Scientist: How does a nanobody grip a surface where acidic side chains lie among exposed hydrophobic ones? It has to cover the greasy parts without burying a charge that has no partner. The target is a bacterial DUF2750 domain-containing protein.

Target sequence: MSEFAHDPSFQRFVEEAKTEGVVWTLADGEDLLVVESVEFEETDVMPFWSNKADAQAHCSDEWENYKPEAIPLDVFCEGWLKEMYDDGVLIGTNWDESLNGPEVEPRELLEALALLQ

Starting nanobody: QVQLQESGGGLVQAGGSLRLSCAASGYPVRLLVMGWYRQAPGKEREFVAAILGGTNLRYADSVKGRFTISRDNAKNTVYLQMNSLKPEDTAVYYCAARGILSRSPYDYWGQGTQVTVSS

Predicted starting complex, target first:
Amino acid sequence: MSEFAHDPSFQRFVEEAKTEGVVWTLADGEDLLVVESVEFEETDVMPFWSNKADAQAHCSDEWENYKPEAIPLDVFCEGWLKEMYDDGVLIGTNWDESLNGPEVEPRELLEALALLQ
Amino acid sequence: QVQLQESGGGLVQAGGSLRLSCAASGYPVRLLVMGWYRQAPGKEREFVAAILGGTNLRYADSVKGRFTISRDNAKNTVYLQMNSLKPEDTAVYYCAARGILSRSPYDYWGQGTQVTVSS
């Protein structure tokens, strides 16, 4: 069981992603938003949201040039999570407006998404 | 290990259209960032268009509204529909692919196909 199994924002991410079949990140052209982990040194995190409105809410200030980018859930699981695992990149799931939220390992997220068929 | 092969180039009059194809093997194009680049004689290679994820499309300003990138996952093929062609579009067009987190330059390149637009 993932260490985030009882985290409400993580659980909402998993439930809504499976229901909607899509996840949202932020991009400026071909440049995907990547930030430094607050918990782990020398570790990158890519934030994702389970709905467009939450992603859009973060397109301000230093991220004003980013736009929400929809990723089909199957593409996310088959391609994106694999690359993030290979590169040691964590996933931020449904971070709030202060950028608080879990930093999840790709394997943990993939397992949670697969388990909740 | 991805292999890319372009086709569809040729000679066309200004105002005309061409459709370029890029057949890929070794990996599904739906899981890659796929792009088109072009290089005119004596100039640096420049970005034309890319498709990221399912519906995320990007275009250079010089081709917006005239060119359309698309993908056929069943044929593992990417297309560039080029309309309203201008002499300045004359170049060798390259198909390129990279992983989502990779950076330029792209990891895999085709051999290129010549597009020549006459006045």
């Amino acid at each position: 069981m993932s260490e985030f199994a009882h985290d409400p924002s993580f659980q909402r991410f998993v439930e809504e992603a499976k229901t909607e079949g899509v996840v949202w990140t932020l991009a400026d052209g071909e440049d995907l938003l990547v930030v430094e982990s607050v918990e782990f040194e020398e570790t990158d995190v890519m934030p994702f949201w389970s709905n467009k409105a939450d992603a859009q809410a973060h397109c301000s200030d230093e991220w004003e040039n980013y736009k929400p980018e929809a990723i089909p859930l199957d593409v996310f699981c088959e391609g994106w999570l694999k690359e993030m695992y290979d590169d040691g990149v964590l996933i931020g799931t449904n971070w709030d407006e202060s950028l608080n939220g879990p930093e999840v390992e790709p394997r943990e997220l993939l397992e949670a998404l697969a388990l909740l068929q | 290990q991805v292999q890319l092969q372009e086709s569809g180039g040729g000679l066309v009059q200004a105002g005309g259209s061409l459709r370029l194809s890029c057949a890929a093997s070794g990996y599904p194009v739906r899981l890659l960032v796929m792009g088109w680049y072009r290089q005119a004689p004596g100039k640096e290679r420049e970005f034309v268009a890319a498709i990221l994820g399912g519906t995320n499309l990007r275009y250079a300003d010089s081709v917006k509204g005239r060119f359309t990138i698309s993908r056929d996952n069943a044929k593992n093929t990417v297309y560039l529909q080029m309309n309203s062609l201008k002499p300045e579009d004359t170049a060798v067009y390259y198909c390129a692919a990279r992983g989502i987190l990779s950076r330029s330059p792209y990891d895999y390149w085709g051999q290129g196909t010549q597009v020549t637009v006459s006045s």

Colleague: Every structure here is computed, and every change in binding reflects how a structure prediction model rates the variant's interface, so nothing is measured. Numbering is sequential along each chain, with no antibody scheme. Each round mutates the best binder so far, the incumbent.

Scientist: What comes of R30D in CDR1 with I100V in CDR3?

Colleague: The pair is predicted to be tolerated, with no gain, so the start remains the incumbent. D30 trades arginine's salt bridge with target E78 for packing on target V75. The shorter V100 still touches target W80 but loses target E83. The pose shifts, and a new hydrogen bond from binder Y27 to target E83 may compensate.

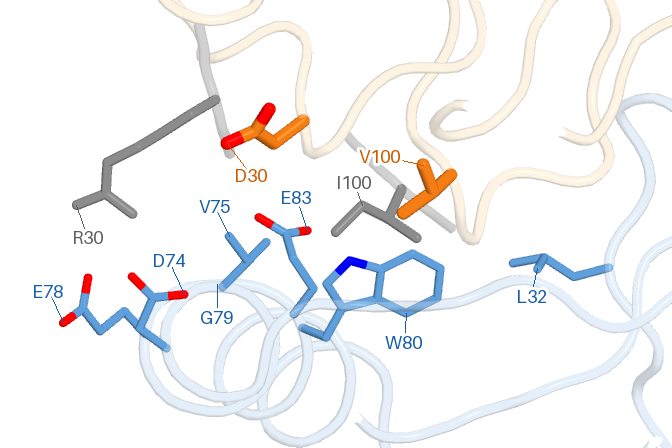
R30D and I100V, with old side chains gray, new ones orange, and target residues including V75, E78, W80 and E83 blue. Here and below, any dashes link polar atoms that lie close in one sampled model; the text counts only contacts that most of the models share.

Scientist: And L31K with Y106R?

Colleague: That is expected to be a far weaker binder, with no reliable pose. Binder L31 had rested on target V75, E78 and G79, while binder Y106 hydrogen-bonded to target E30. Lysine may be costly to bury there, though either mutation could be responsible.

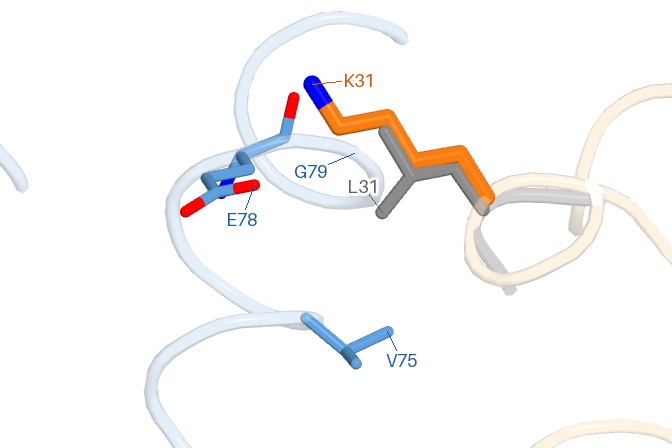
L31K laid onto the earlier pose, beside target V75, E78 and G79.

Scientist: What about Y106R with I100T?

Colleague: The modelled interface deteriorates. T100 keeps target W80 and adds a hydrogen bond to target E83, but R106 loses tyrosine's bond to target E30 and finds no steady partner. Extra positive charge apparently isn't enough, even on an acidic surface.

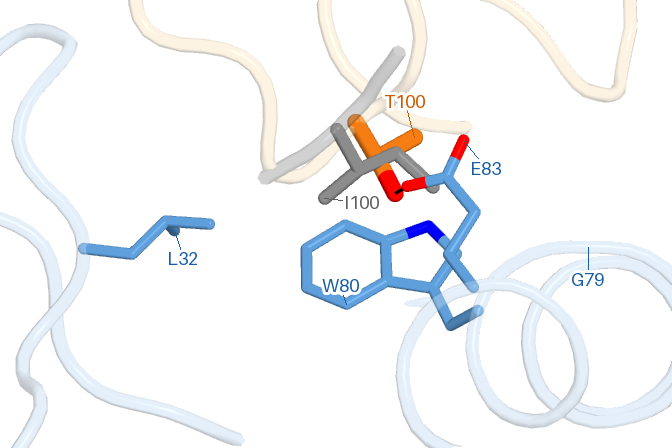
I100T beside target W80 and E83.

Scientist: How do L31Q, R58K and G99N fare?

Colleague: They are predicted to diminish binding greatly, and the complex cannot be placed with confidence. Binder R58 had bridged to target E69, and binder G99 only grazed target E83. Polar glutamine may suit leucine's packing site poorly, but three mutations obscure the cause.

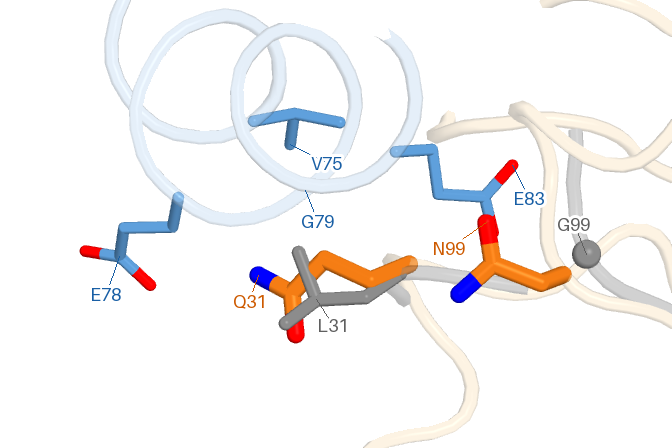
L31Q and G99N laid onto the earlier pose, near target V75, G79 and E83.

Scientist: Suppose CDR3 takes R98Y and L101F.

Colleague: That is predicted to be severely damaging, leaving no trustworthy pose. Tyrosine cannot reproduce the salt bridge from binder R98 to target E30, and phenylalanine may be too bulky where leucine met target E83, M84 and D87.

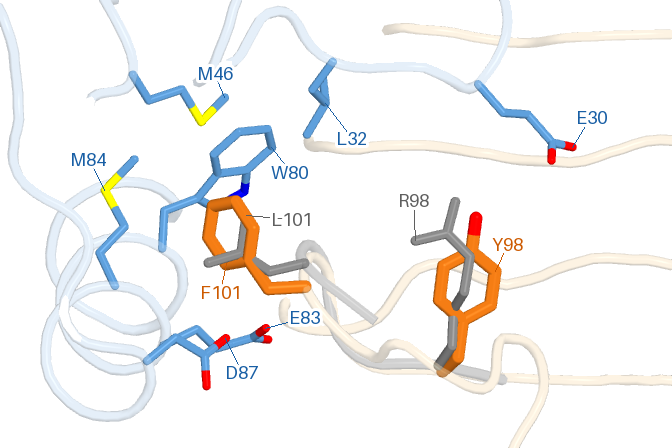
R98Y and L101F with target E30, E83, M84 and D87.

Scientist: And R58Y with I100R?

Colleague: Predicted binding is essentially unchanged, so neither is kept. Y58 still contacts target G29 but gives up the salt bridge to target E69. R100 takes over that bridge while still lying against target W80, so gains and losses may cancel.

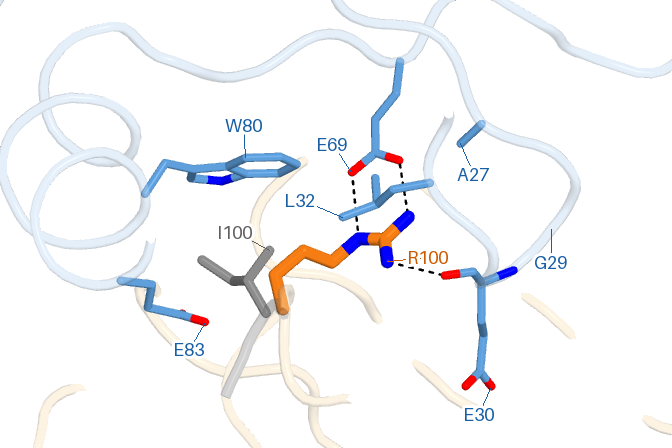
I100R among target E30, L32, E69 and W80.

Scientist: What do A50R and L101H do?

Colleague: The modelled interface deteriorates sharply, and no dependable pose emerges. Binder A50 only brushed target E30, so arginine might reach it or might crowd it. Histidine also brings polarity to where leucine lay against target M84.

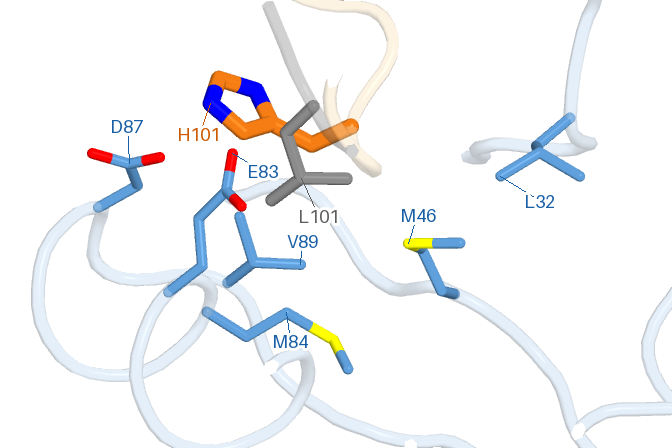
L101H near target M46, E83, M84 and D87.

Scientist: How about R98K and I100E?

Colleague: They are predicted to be tolerated, without displacing the incumbent. K98 preserves the salt bridge to target E30. E100 still packs against target W80 and keeps its backbone bond to target E83, which suggests these contacts don't require isoleucine.

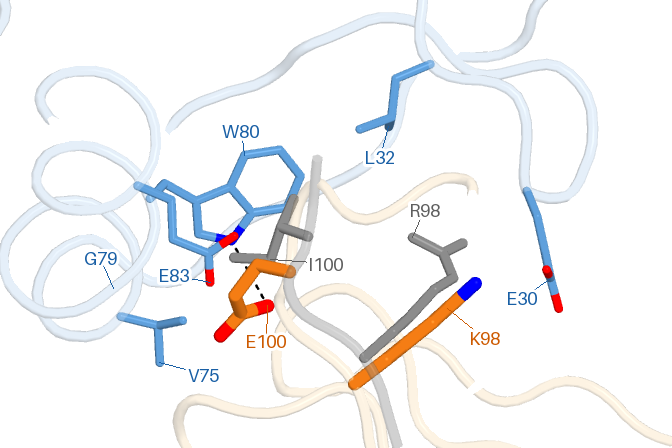
R98K and I100E with target E30, W80 and E83.

Scientist: Take L52I, R58D and L101P together.

Colleague: That variant is expected to be a weaker binder. I52 gains packing on target E30, but D58 loses the bonds to target G29 and E69. P101 contacts target M46, M84 and V89, yet proline has no amide hydrogen to donate. The backbone bonds from binder positions 100 and 101 to target E83 both vanish, plausibly at a cost.

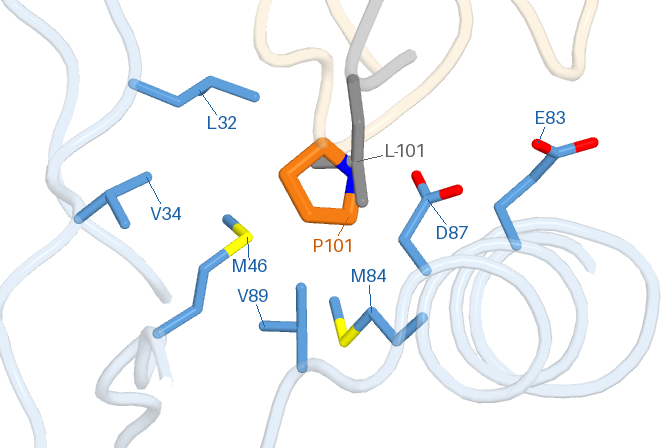
L101P beside target M46, E83, M84 and V89.

Scientist: What happens with N56D and R58N in CDR2?

Colleague: They are predicted to boost binding, and this becomes the incumbent. The contacts don't explain why. D56 loses a hydrogen bond to target E69 and puts a like charge beside it, while N58 gives up the salt bridge to that glutamate and simply rests on target G29.

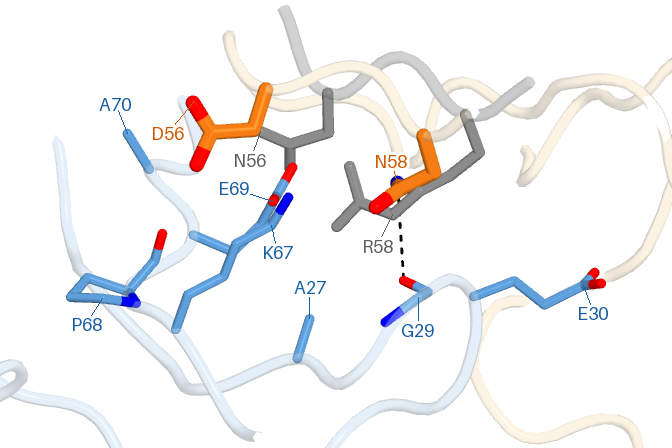
N56D and R58N near target G29 and E69.

Scientist: On that background, what about V29I and R30S?

Colleague: They are predicted to diminish binding greatly. Neither residue at binder position 29 makes steady contact. S30 loses the salt bridge to target E78, and binder L31 slips off target V75 and E78, so CDR1 may be seated less well.

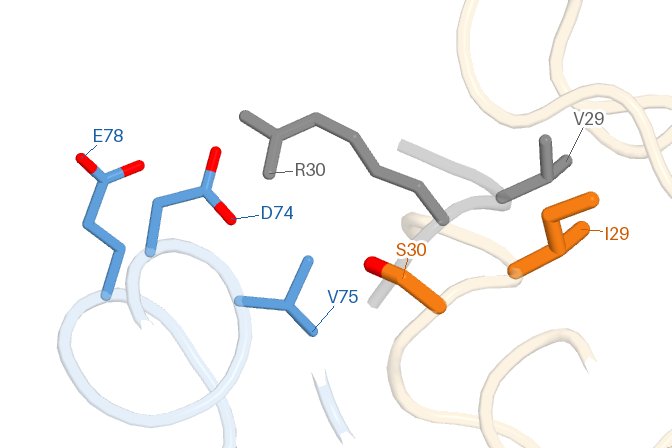
V29I and R30S with target D74, V75 and E78.

Scientist: And D56K, R98K and I100Y?

Colleague: The modelled interface deteriorates badly. The charges look suitable: K56 removes the repulsion with target E69, and K98 forms a salt bridge to target E30 where arginine bonded to its backbone. But Y100 packs on target V75 and W80, leaving target L32, and binder L31 loses target G79. The large ring may disturb the fit.

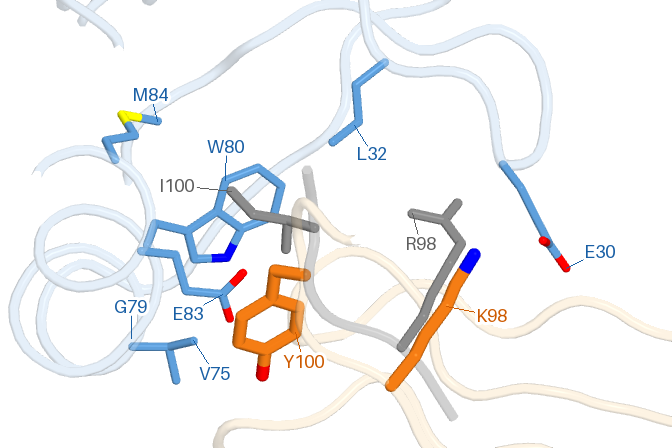
R98K and I100Y with target E30, V75 and W80.

Scientist: What follows from L31F and D56N?

Colleague: The pair is predicted to be advantageous and joins N58 in the new incumbent. F31 covers target V75, E78 and G79, as leucine did. The restored N56 replaces repulsion with hydrogen bonds to target E69 and the backbone of target G29. Either the larger hydrophobic surface or the neutral amide could account for the gain.

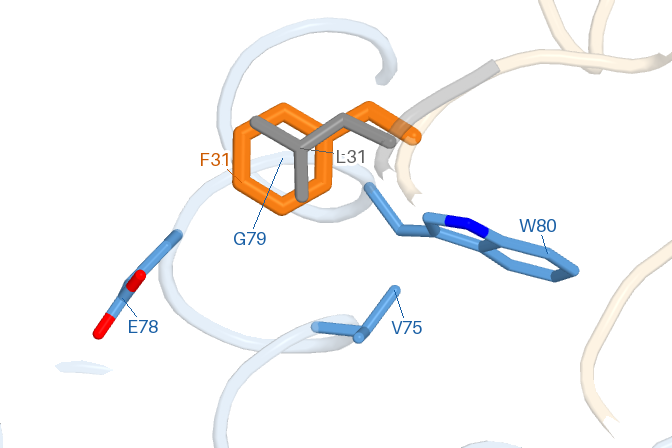
L31F against target V75, E78, G79 and W80.

Scientist: How does CDR1 respond to Y27T and F31P?

Colleague: The result is expected to be a much weaker binder, with no credible pose. Binder Y27 had only skimmed target G79, so I suspect the proline, which removes the ring from target V75, E78 and G79 and constrains the loop.

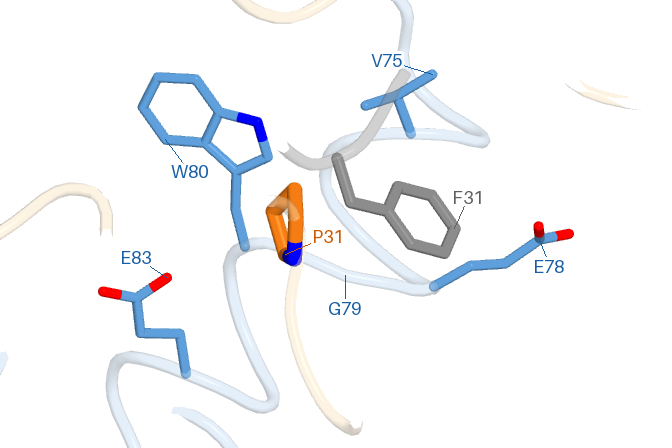
F31P with target V75, E78 and G79.

Scientist: Consider F31R, G53H and R103K.

Colleague: They are predicted to be highly damaging, and the placement becomes uncertain. Arginine puts charge at a packing position, histidine may not fit where glycine skirted target I71 and W80, and lysine may alter the salt bridge from binder R103 to target D31.

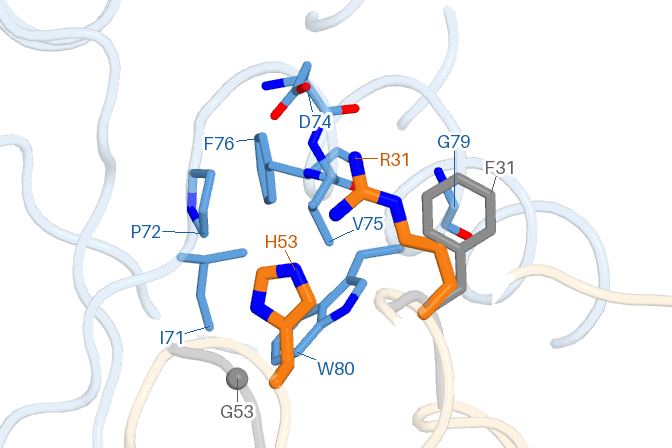
F31R and G53H laid onto the earlier pose, near target I71, V75 and W80.

Scientist: And F31G with S104G?

Colleague: Predicted binding diminishes steeply, again without a reliable pose. Binder S104 had no lasting contact, so losing the ring that covered target V75 and G79 seems the likelier cause, although both glycines could loosen their loops.

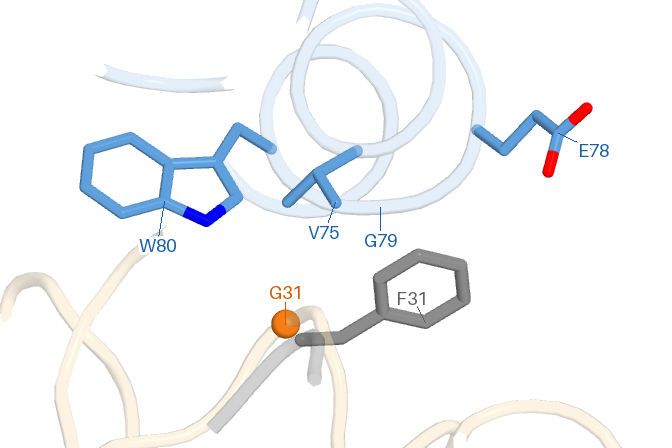
F31G near target V75, G79 and W80.

Scientist: What of R30E, F31L and G54E?

Colleague: The modelled interface deteriorates. Binder E30 loses the salt bridge to target E78, and binder L31 keeps only target G79. E54 touches target P72 but loses glycine's backbone bond to target A70, while binder N56 lets go of target E69. Either loop could be at fault.

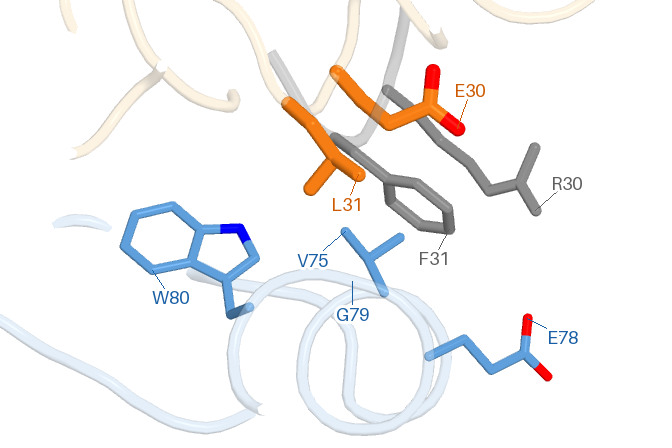
R30E and F31L with target V75, E78, G79 and W80.

Scientist: What if F31L comes with N58P and R103L?

Colleague: That is expected to be a far weaker binder. Leucine retains the ring's partners at binder position 31, which points toward the other mutations. P58 loses the hydrogen bond to target G29, and L103 loses the salt bridge to target D31.

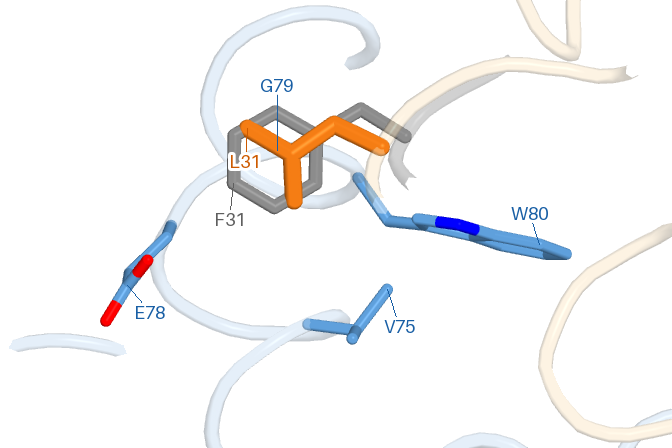
F31L beside target V75, E78 and G79.

Scientist: And V29F, R30E and F31L?

Colleague: They are predicted to boost binding, giving a new incumbent. Binder E30 loses the bridge to target E78 but stays on target V75, and binder L31 settles on target G79 and W80. New hydrogen bonds link binder Y27 to target E83 and binder T55 to target K67. Like valine, F29 has no steady contact. Since R30E and F31L fare worse alongside G54E, either F29 helps indirectly, perhaps by shaping CDR1, or G54E harms, or both.

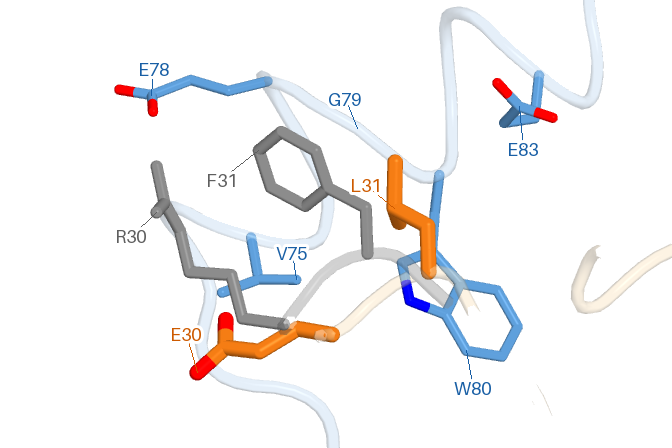
R30E and F31L with target V75, G79, W80 and E83.

Scientist: Which design is best overall?

Colleague: That one. It differs from the start by V29F, R30E and R58N, has a confidently modelled interface, and is expected to be a far stronger binder.

Its sequence: QVQLQESGGGLVQAGGSLRLSCAASGYPFELLVMGWYRQAPGKEREFVAAILGGTNLNYADSVKGRFTISRDNAKNTVYLQMNSLKPEDTAVYYCAARGILSRSPYDYWGQGTQVTVSS

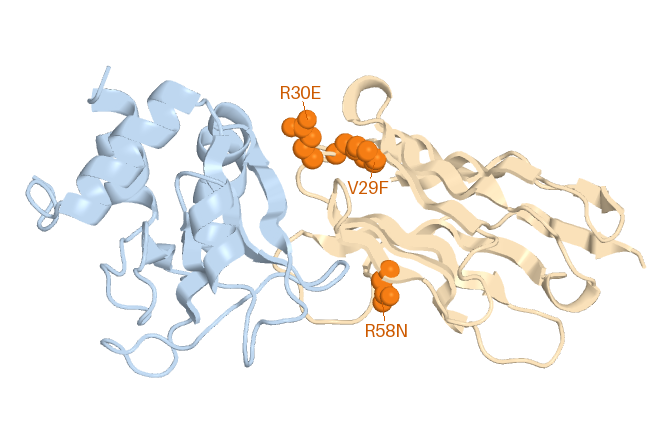
The whole final complex, with the target pale blue, the binder pale orange, and side chains that differ from the start as orange spheres.

Scientist: So what does this target want from a binder?

Colleague: The predictions favor hydrophobic side chains on its helical surface: leucine or phenylalanine at binder position 31, over target G79, and leucine at 101, against target M46, E83, M84 and D87. Binder position 100 should reach target W80, which isoleucine, valine, arginine and glutamate all do in tolerated designs.

Around that core, they favor well-placed polar partners: binder N56 for target E69, binder Y27 for target E83, and basic side chains at binder positions 98 and 103 near target E30, D31 and D44. Positive charge isn't needed everywhere, since the best design drops the arginines at 30 and 58.

They disfavor polar or charged residues, glycine and proline at binder position 31, proline at 58, and phenylalanine, histidine or proline at 101. Enlarging binder A50, G53 or G54 also looks risky. Every round combines mutations, so each of these preferences remains an inference.